# Antibody variants against a Bacillus oxidoreductase

Target, from a Bacillus short-chain dehydrogenase/reductase: MNKLKGKIALVTGASRGIGRSIALHLAQAGALVVVHYSKRKEEAESVVDQIKQDGGSAFAISADLSTFNGINKLYAMMVNLFKNI

Starting antibody Fv: VH: EVQLQESGPSLVKPSQTLSLTCSVTGDSVTNIESSWIRKFPGNKLEYMGYIKSSGEIYYHPSLKSRISITRDTSKNQYYLQLNSVTTEDTATYYCASEIRGVWGAGTTVTVSS VL: DIVLTQSPATLSVTPGDSVSLSCRASQSVSYNLHWYQQKSHESPRLLIKYADDLVSGIPSRFSGSGSGTDFTLSINSVETEDFGMYFCQQTLSDTETFGGGTKLEIK

Computed backbone of the complex, before any changes:
């Protein structure tokens, strides 16, 4: 259950549906999960809260991936995370 | 949840080496990263350096000649050494996991004769 | 080094006022700009990450905006617990830097 300890996982569209399920399972495996969403902030924060309640680590990030600025924001976040691994 | 706590002397004499410990609970130092940050009198924050989960280290160029950051995986601790201190090194020293947004409570170190 | 210039240095307000704090970077930091609050005798508390993402558990009266070189932290209807120091931090470069801070104090 800790096969992903020390790993960081980005799950796009993770506020509901398949993305939500993937985020929960990756966190159960020990990953720090980045819960990406575009518009569903409350649903994304619910996923983060569930992960924390289960003893995992997560945070949410908003980005509109249909726009260049949203893609750039997500890229900037990923570059920052990778320099700390 | 990851928690960090700094410890070390509160008083160090000029020209000596400042040595601080950051004790970690909630995860292994092999799985997380940590930074050392200090706050001077007058509320200026200075980033000092970091150690990655891989063990790779970065030092701020202004401190590179006298700083050392290390870890002990068996004790689950990070260490800061700052050589040749002066009164200008008087500050509150923090260890933090910036990715996780977790900071220690800080330890105040005074450099004085 | 990337210099972060915060203004104003001190902001005196009455609870209930709305305020904006500025952070300007000497070169683009993209979205890698973060906001902290620090009260006396406490460690810094992360409020906003990546310019505009409110950290879970931080009151919704806090918000962030901007990208590149110009960033703003806004507090809508300041509460008495909000008085203290506010810092911006950039993490684009390996040599991370902080702004000089804005002191939010009661008028």
């Amino acid at each position: 259950m800790n096969k992903l300890k020390g790993k960081i996982a980005l799950v796009t569209g993770a506020s509901r549906g398949i993305g939500r399920s993937i985020a929960l399972h990756l966190a159960q495996a020990g990953a720090l999960v980045v819960v990406h969403y575009s518009k569903r902030k409350e649903e994304a924060e619910s996923v983060v809260d569930q992960i924390k309640q289960d003893g995992g680590s997560a945070f949410a990030i908003s980005a509109d991936l249909s726009t260049f600025n949203g893609i750039n924001k997500l890229y900037a976040m990923m570059v920052n995370l990778f320099k700390n691994i | 949840e990851v928690q960090l706590q700094e410890s070390g002397p509160s008083l160090v004499k000029p020209s000596q080496t400042l040595s601080l410990t950051c004790s970690v609970t909630g995860d292994s130092v092999t799985n997380i990263e940590s930074s050392w940050i200090r706050k001077f009198p007058g509320n200026k924050l200075e980033y000092m350096g970091y150690i990655k989960s891989s063990g790779e280290i970065y030092y701020h160029p202004s401190l590179k000649s006298r700083i050392s950051i290390t870890r002990d995986t068996s004790k689950n601790q990070y260490y800061l050494q700052l050589n040749s201190v002066t009164t200008e090194d008087t500050a509150t020293y923090y260890c933090a996991s910036e990715i996780r947004g977790v900071w220690g409570a800080g330890t105040t170190v005074t450099v004085s004769s | 080094d990337i210099v972060l210039t915060q203004s104003p240095a001190t902001l005196s307000v009455t609870p209930g006022d709305s305020v904006s704090l500025s952070c300007r970077a000497s070169q683009s930091v993209s979205y890698n700009l973060h906001w902290y609050q620090q009260k006396s005798h406490e460690s810094p508390r992360l409020l906003i990450k990546y310019a505009d993402d409110l950290v879970s558990g931080i009151p919704s009266r806090f918000s962030g905006s901007g990208s590149g070189t110009d960033f703003t932290l806004s507090i809508n209807s300041v509460e008495t617990e909000d008085f203290g120091m506010y810092f911006c931090q950039q993490t684009l470069s390996d040599t991370e830097t902080f702004g000089g801070g804005t002191k939010l104090e009661i008028k």

The site comprised a target helix running through Lys73, Asn80 and Lys83, a strand carrying Phe59 to Ser62, and loop residues Lys5 and Ile85. Numbering is sequential along each chain, not by an antibody scheme. Nothing was made or assayed; all structures and outcomes were computed.

## 1. Light-chain Asp53

The first replacement was light-chain aspartate 53 to asparagine, in CDR-L2. Asp53 touched target Ile61, hydrogen-bonded to Ser62 and salt-bridged to Lys73. By the model's reckoning, the variant bound about as well as the starting design, which remained the running best. Asparagine kept everything but the salt bridge, suggesting that the charge was dispensable.

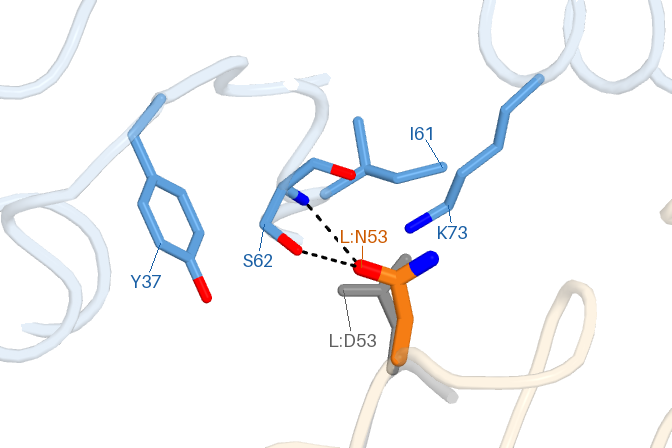
Light-chain aspartate 53 (old, gray) to asparagine (new, orange), with target Tyr37, Ile61, Ser62 and Lys73 (blue). The close-ups each come from a single predicted structure, whose polar contacts are dashed; the text follows the consensus of the predictions, so the two can differ.

## 2. Light-chain Tyr31

This variant changed light-chain tyrosine 31 to arginine. The CDR-L1 ring had rested against target Asn72 and Lys73. With arginine in place, the binder was predicted to fall far below the running best. No reliable pose emerged; losing the ring and putting positive charge near Lys73 may both have hurt.

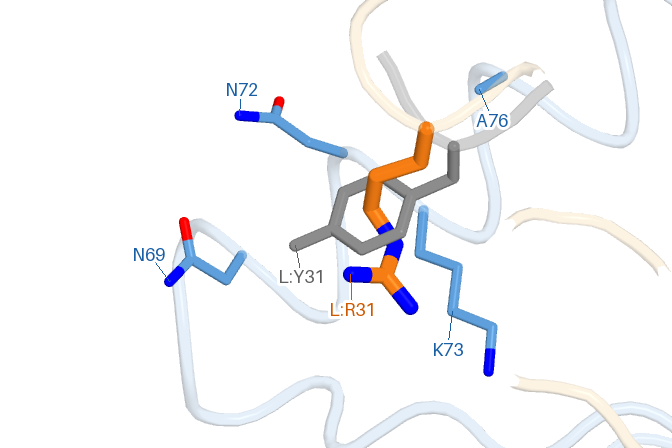
Light-chain tyrosine 31 to arginine, overlaid on the earlier pose, with target Asn69, Asn72, Lys73 and Ala76.

## 3. Light-chain Lys49

Next came light-chain lysine 49 to tyrosine, at a framework position touching target Phe59. The computed binding call was a gain, and the variant became the running best. Tyr49 lay along Phe59, Ala60 and Ile61 and hydrogen-bonded to the Ala60 backbone. An aromatic ring probably suited this hydrophobic strand better than a flexible, charged chain.

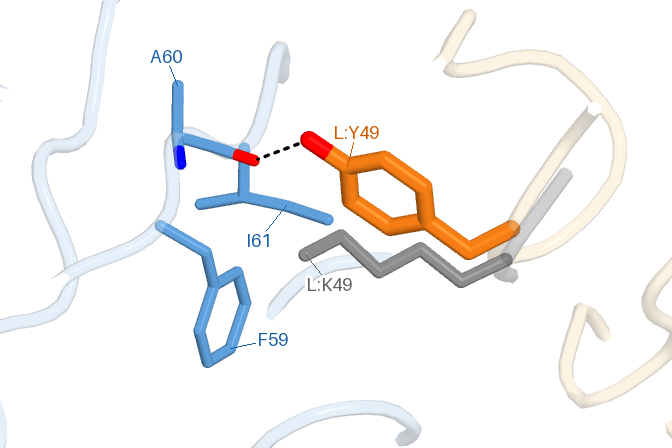
Light-chain lysine 49 to tyrosine, with target Phe59, Ala60 and Ile61.

## 4. Heavy-chain Ile99

The replacement was heavy-chain isoleucine 99 to methionine, in CDR-H3. Ile99 contacted target Leu32, Leu81 and Asn84. The model rated the variant a stronger binder, making it the running best. Met99 traded Leu81 for Ile85, while heavy-chain Ser53 gained a backbone hydrogen bond with Asn84 and heavy-chain Arg100 settled against Ser57. The unbranched side chain may have let these loops seat better.

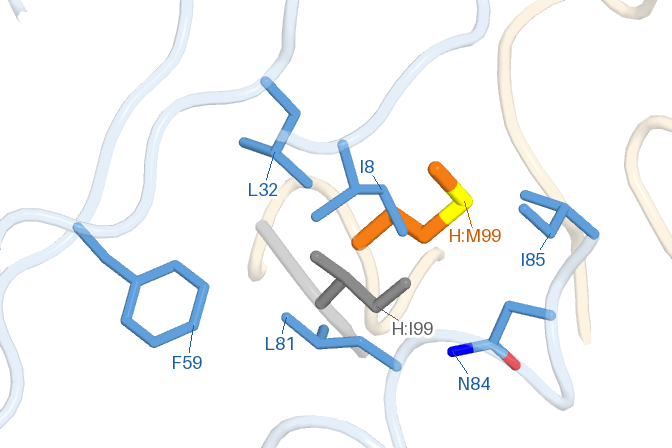
Heavy-chain isoleucine 99 to methionine, with target Leu32, Leu81, Asn84 and Ile85.

## 5. Heavy-chain Glu98

This variant changed heavy-chain glutamate 98 to tyrosine. Glu98 only grazed target Asn80, Lys83 and Asn84. With tyrosine in place, predicted binding fell far short of the running best. The ring merely brushed Asn84, and heavy-chain Asn31, Glu33 and Ser53 lost contacts, suggesting that its bulk displaced neighboring loops.

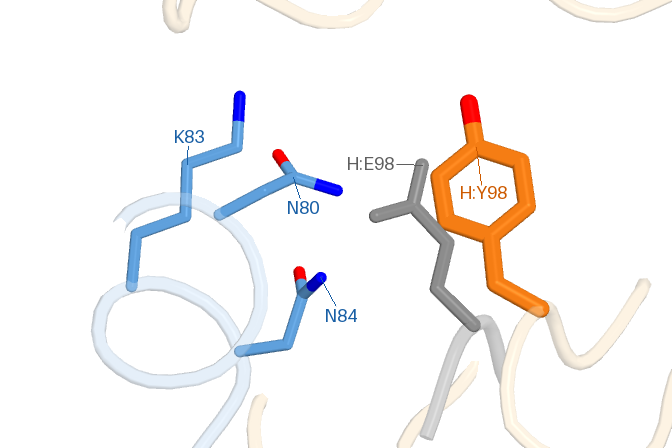
Heavy-chain glutamate 98 to tyrosine, with target Asn80, Lys83 and Asn84.

## 6. Light-chain Ser30 and Ser93

Two light-chain replacements came together, serine 30 to tyrosine and serine 93 to tyrosine. Ser30 skimmed target Ala76, and the Ser93 backbone hydrogen-bonded to Lys83. The predicted call was a large loss. Tyr30 packed against Ala76 and Tyr93 kept the backbone bond, but heavy-chain contacts with Asn84 and Ile85 were lost. Either ring might have shifted the binder.

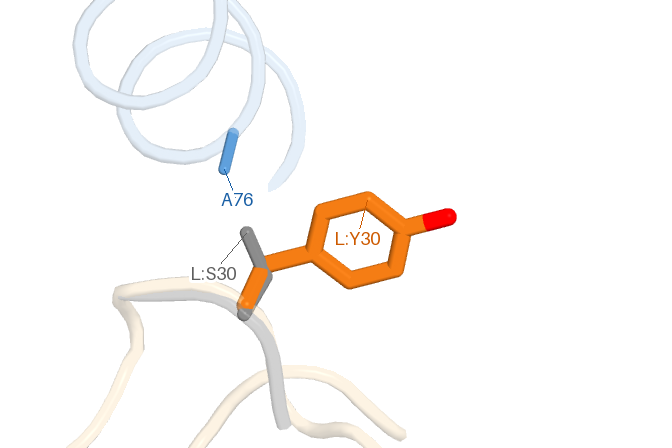
Light-chain serine 30 to tyrosine, with target Ala76.

## 7. Heavy-chain Arg100

Next was heavy-chain arginine 100 to lysine. Arg100 both packed against and hydrogen-bonded to target Ser57. By the model's reckoning, the variant bound more weakly than the running best. Lysine kept the bond but not the packing, and heavy-chain Met99 left target Leu32. Arginine's broad, flat tip apparently offered more than charge.

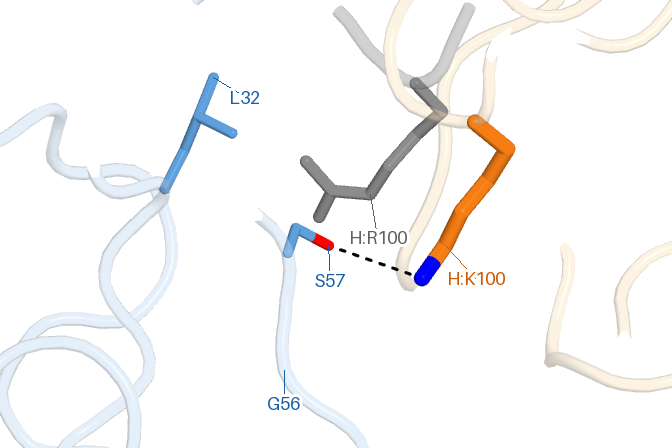
Heavy-chain arginine 100 to lysine, with target Leu32, Gly56 and Ser57.

## 8. Light-chain Tyr50 and Glu96

This variant paired light-chain tyrosine 50 to arginine with light-chain glutamate 96 to arginine. Tyr50 contacted target Ile61 and Met77 and hydrogen-bonded to Asn80; Glu96 salt-bridged to Lys83. With both in place, the binder was predicted to underperform the running best badly. The model found no dependable pose. Charge on a hydrophobic patch and repulsion from Lys83 were both plausible causes.

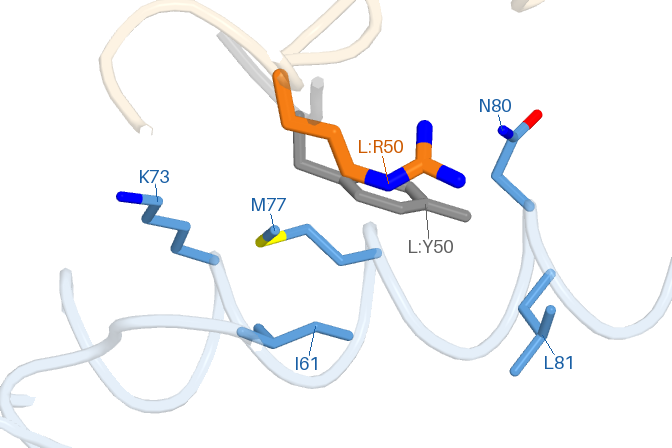
Light-chain tyrosine 50 to arginine, with target Ile61, Lys73, Met77, Asn80 and Leu81.

## 9. Light-chain Asn32 and Glu96

The light-chain replacements were asparagine 32 to leucine and glutamate 96 to tryptophan. Asn32 touched target Ala76 and hydrogen-bonded to its backbone, while Glu96 paired with Lys83. The computed call was a loss. The leucine packed against Ala76 and Asn80, and the tryptophan against Asn84. This packing apparently did not repay the lost hydrogen bond and salt bridge, though neither replacement was tested alone.

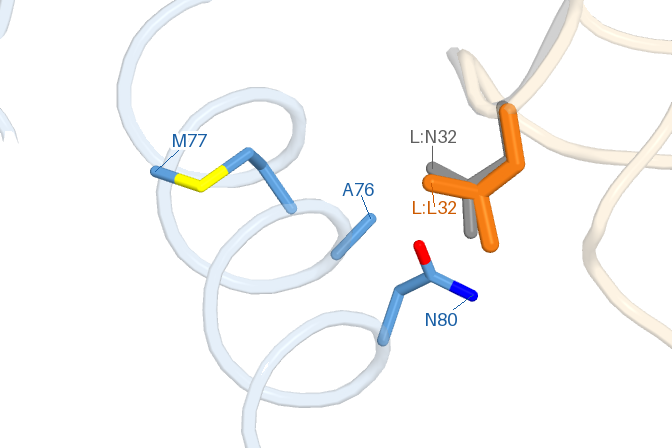
Light-chain asparagine 32 to leucine, with target Ala76, Met77 and Asn80.

## 10. Heavy-chain Asn31 and light-chain Leu92

This variant combined heavy-chain asparagine 31 to serine with light-chain leucine 92 to serine. Asn31 leaned on target Lys5, and Leu92 only grazed Lys83. The model judged it a stronger binder, and it became the running best. Both serines kept those contacts, while light-chain Asn32 gained Asn80 and light-chain Tyr31 lost Asn69. These shifts did not explain the gain, and neither serine could be credited alone.

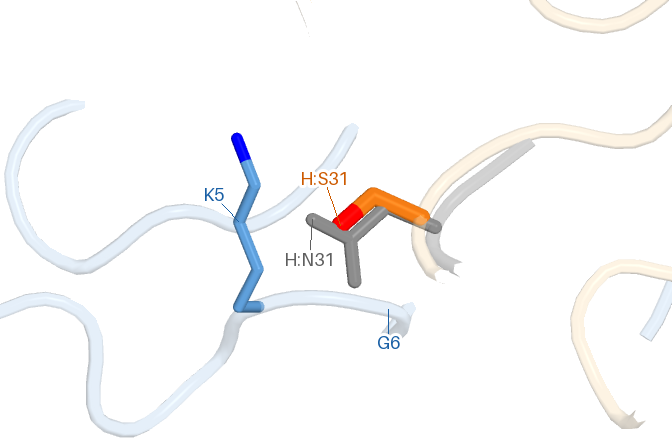
Heavy-chain asparagine 31 to serine, with target Lys5 and Gly6.

## 11. Light-chain Tyr31

The replacement was light-chain tyrosine 31 to aspartate, where the ring lay against target Asn72 and Lys73. With aspartate in place, modelled binding dropped far below the running best. No convincing pose formed, despite a charge complementary to Lys73. Since arginine had also fared badly, the ring's packing was probably what mattered.

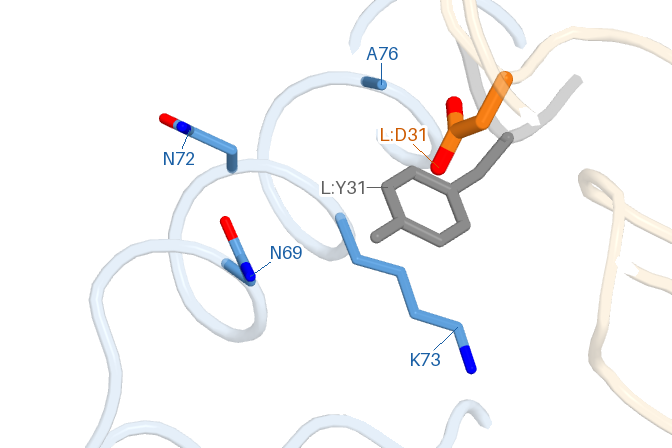
Light-chain tyrosine 31 to aspartate, with target Asn69, Asn72, Lys73 and Ala76.

## 12. Light-chain Tyr50

Next came light-chain tyrosine 50 to isoleucine. Tyr50 now spanned target Phe59, Ile61, Met77 and Asn80, hydrogen-bonding to the last. The predicted call was a large loss. Ile50 reached only Lys73 and Met77, and light-chain Asn32 lost its bond to Ala76. Bridging strand and helix seemed to need tyrosine's reach and hydroxyl as well as hydrophobicity.

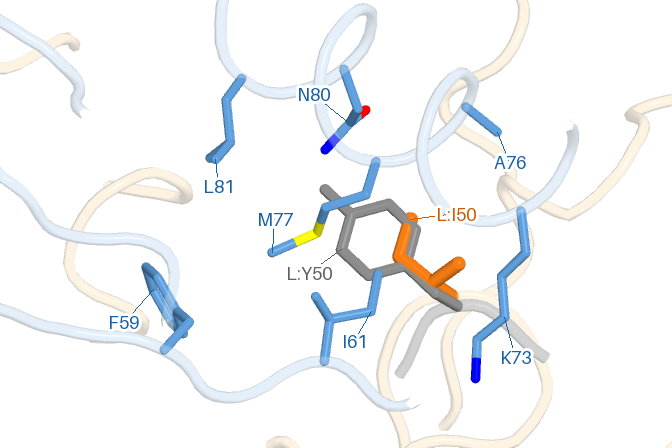
Light-chain tyrosine 50 to isoleucine, with target Phe59, Ile61, Lys73, Met77 and Asn80.

## 13. Heavy-chain Glu98

Heavy-chain glutamate 98 to tyrosine was repeated on the newer running best, where Glu98 still skimmed target Asn80, Lys83 and Asn84. By the model's reckoning, the variant was again a far weaker binder. Tyr98 held no lasting target contact, and heavy-chain Glu33, Ser53 and Ser54 lost interactions with Asn84 or Ile85. The glutamate may have helped position these loops.

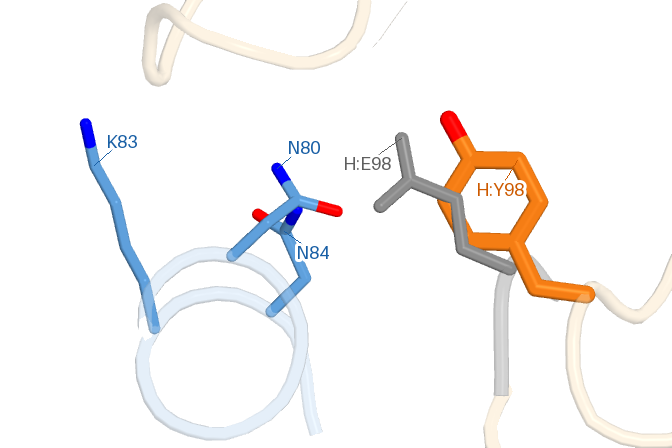
Heavy-chain glutamate 98 to tyrosine, with target Asn80, Lys83 and Asn84.

## 14. Heavy-chain Ser54

This variant changed heavy-chain serine 54 to tryptophan, in CDR-H2. Ser54 hydrogen-bonded to the backbone of target Ile85. With tryptophan in place, the binder was predicted to trail the running best by far. Trp54 lost the bond and only brushed Gly6 and Ile85, while heavy-chain Glu33, Lys52 and Ser53 shed contacts. The position probably needed something small and polar.

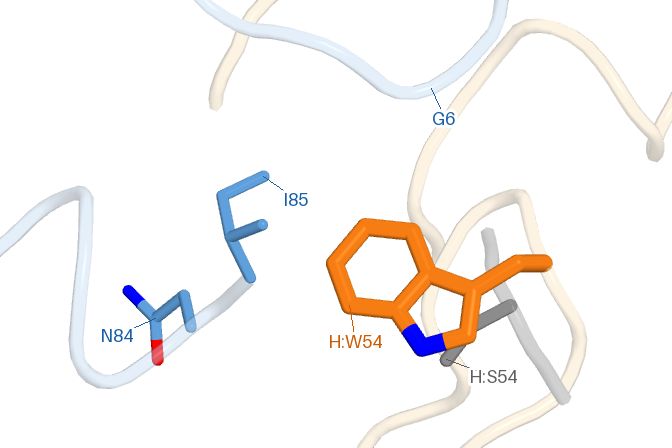
Heavy-chain serine 54 to tryptophan, with the old binder overlaid on the new pose and target Gly6, Asn84 and Ile85.

## 15. Heavy-chain Ser53 and light-chain Thr91

The replacements were heavy-chain serine 53 to leucine and light-chain threonine 91 to tyrosine. Ser53 shared a backbone hydrogen bond with target Asn84; Thr91 bonded to Asn80 and, through its backbone, Lys83. The computed call was a loss. Both backbone bonds survived and Leu53 added packing on Gly6 and Ile85, but Tyr91 only packed against Asn80. Losing that hydrogen bond and the salt bridge from light-chain Glu96 to Lys83 may have outweighed the added packing.

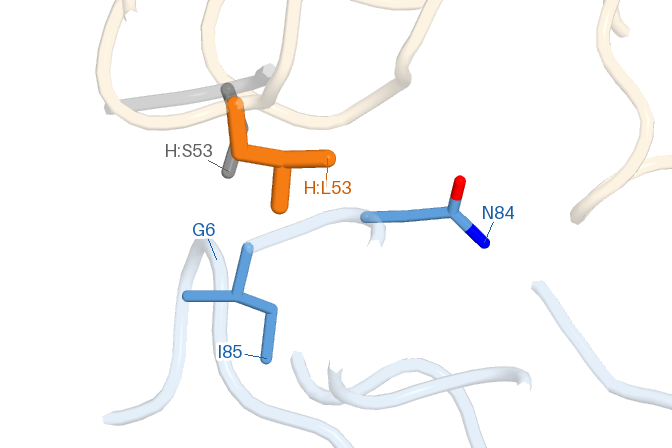
Heavy-chain serine 53 to leucine, with target Gly6, Asn84 and Ile85.

## 16. Light-chain Ser92

Next was light-chain serine 92 to histidine, at a CDR-L3 position that grazed target Lys83. The model rated the variant about level with the running best, which was retained. His92 only skimmed Asn80 and Lys83, so its ring seemed to have little to engage.

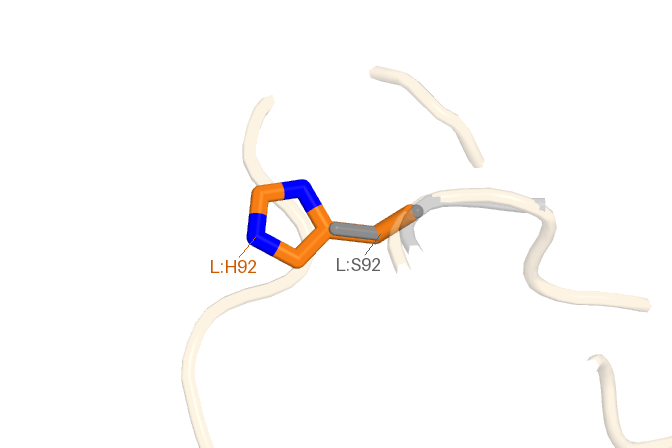
Light-chain serine 92 to histidine, with no target residue near enough to draw.

## 17. Light-chain Asp53 and Ser56

This variant paired light-chain aspartate 53 to glutamine with light-chain serine 56 to asparagine. Asp53 engaged target Ile61, Ser62 and Lys73, while Ser56 brushed Glu45. With both in place, predicted binding fell far below the running best. Gln53 kept the Ser62 bonds but lost the salt bridge; Asn56 touched Glu45 and hydrogen-bonded to Asp49. Heavy-chain contacts with Lys83 and Asn84 disappeared. Asparagine 53 had been tolerated, so glutamine's length or Asn56 seemed likelier causes than lost charge.

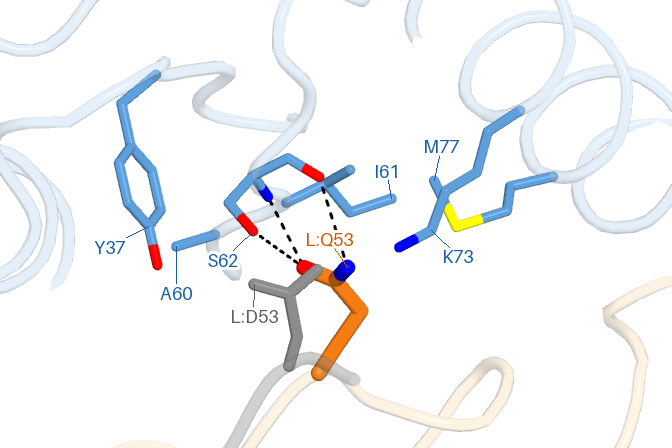
Light-chain aspartate 53 to glutamine, with target Ile61, Ser62, Lys73 and Met77.

## 18. Light-chain Ser92

The replacement was light-chain serine 92 to glycine, removing a side chain at the fringe of target Lys83. The predicted call was essentially no change, and the running best stood. Gly92 made no persistent contact, again suggesting that this side chain contributed little directly.

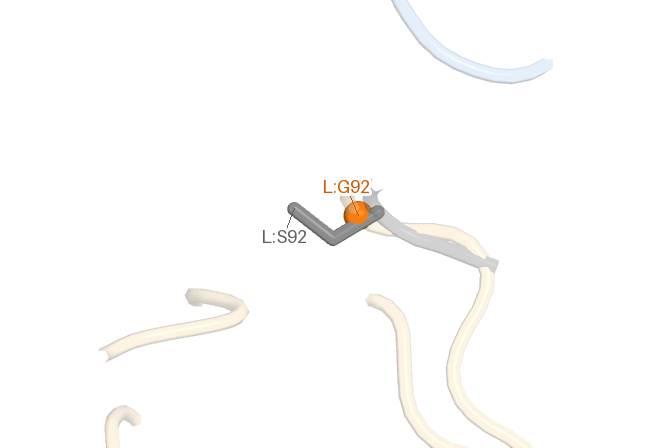
Light-chain serine 92 to glycine, with no target residue within drawing range.

## The overall best and the target's preferences

Variant 10 was the overall best, predicted to bind far better than the start, with a confidently modelled interface. It carried light-chain Tyr49 and Ser92 and heavy-chain Ser31 and Met99.

Final sequence: VH: EVQLQESGPSLVKPSQTLSLTCSVTGDSVTSIESSWIRKFPGNKLEYMGYIKSSGEIYYHPSLKSRISITRDTSKNQYYLQLNSVTTEDTATYYCASEMRGVWGAGTTVTVSS VL: DIVLTQSPATLSVTPGDSVSLSCRASQSVSYNLHWYQQKSHESPRLLIYYADDLVSGIPSRFSGSGSGTDFTLSINSVETEDFGMYFCQQTSSDTETFGGGTKLEIK

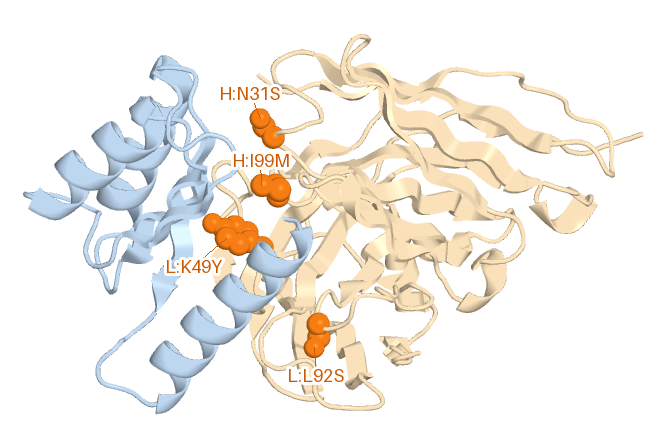
The final complex, with the target pale blue, the binder pale orange and side chains changed from the start as orange spheres.

The predictions favored light-chain tyrosines at 49 on the target's Phe59–Ile61 strand, at 50 between strand and helix, and at 31 against Asn72 and Lys73. Around Ala76, Asn80 and Lys83, they favored keeping light-chain Asn32, Thr91 and Glu96, although these were replaced only in pairs. Light-chain 53 accepted either aspartate or asparagine against Ser62, and 92 was permissive.

In the heavy chain, they favored flexible, hydrophobic Met99 against target Leu32 and Ile85, Arg100 on Ser57, small polar Ser54 at Ile85, and keeping Glu98. They disfavored charged replacements for light-chain Tyr31, an aliphatic one for Tyr50, and bulky rings at heavy-chain 54 or 98, which repeatedly cost contacts with the target's Lys83–Ile85 end.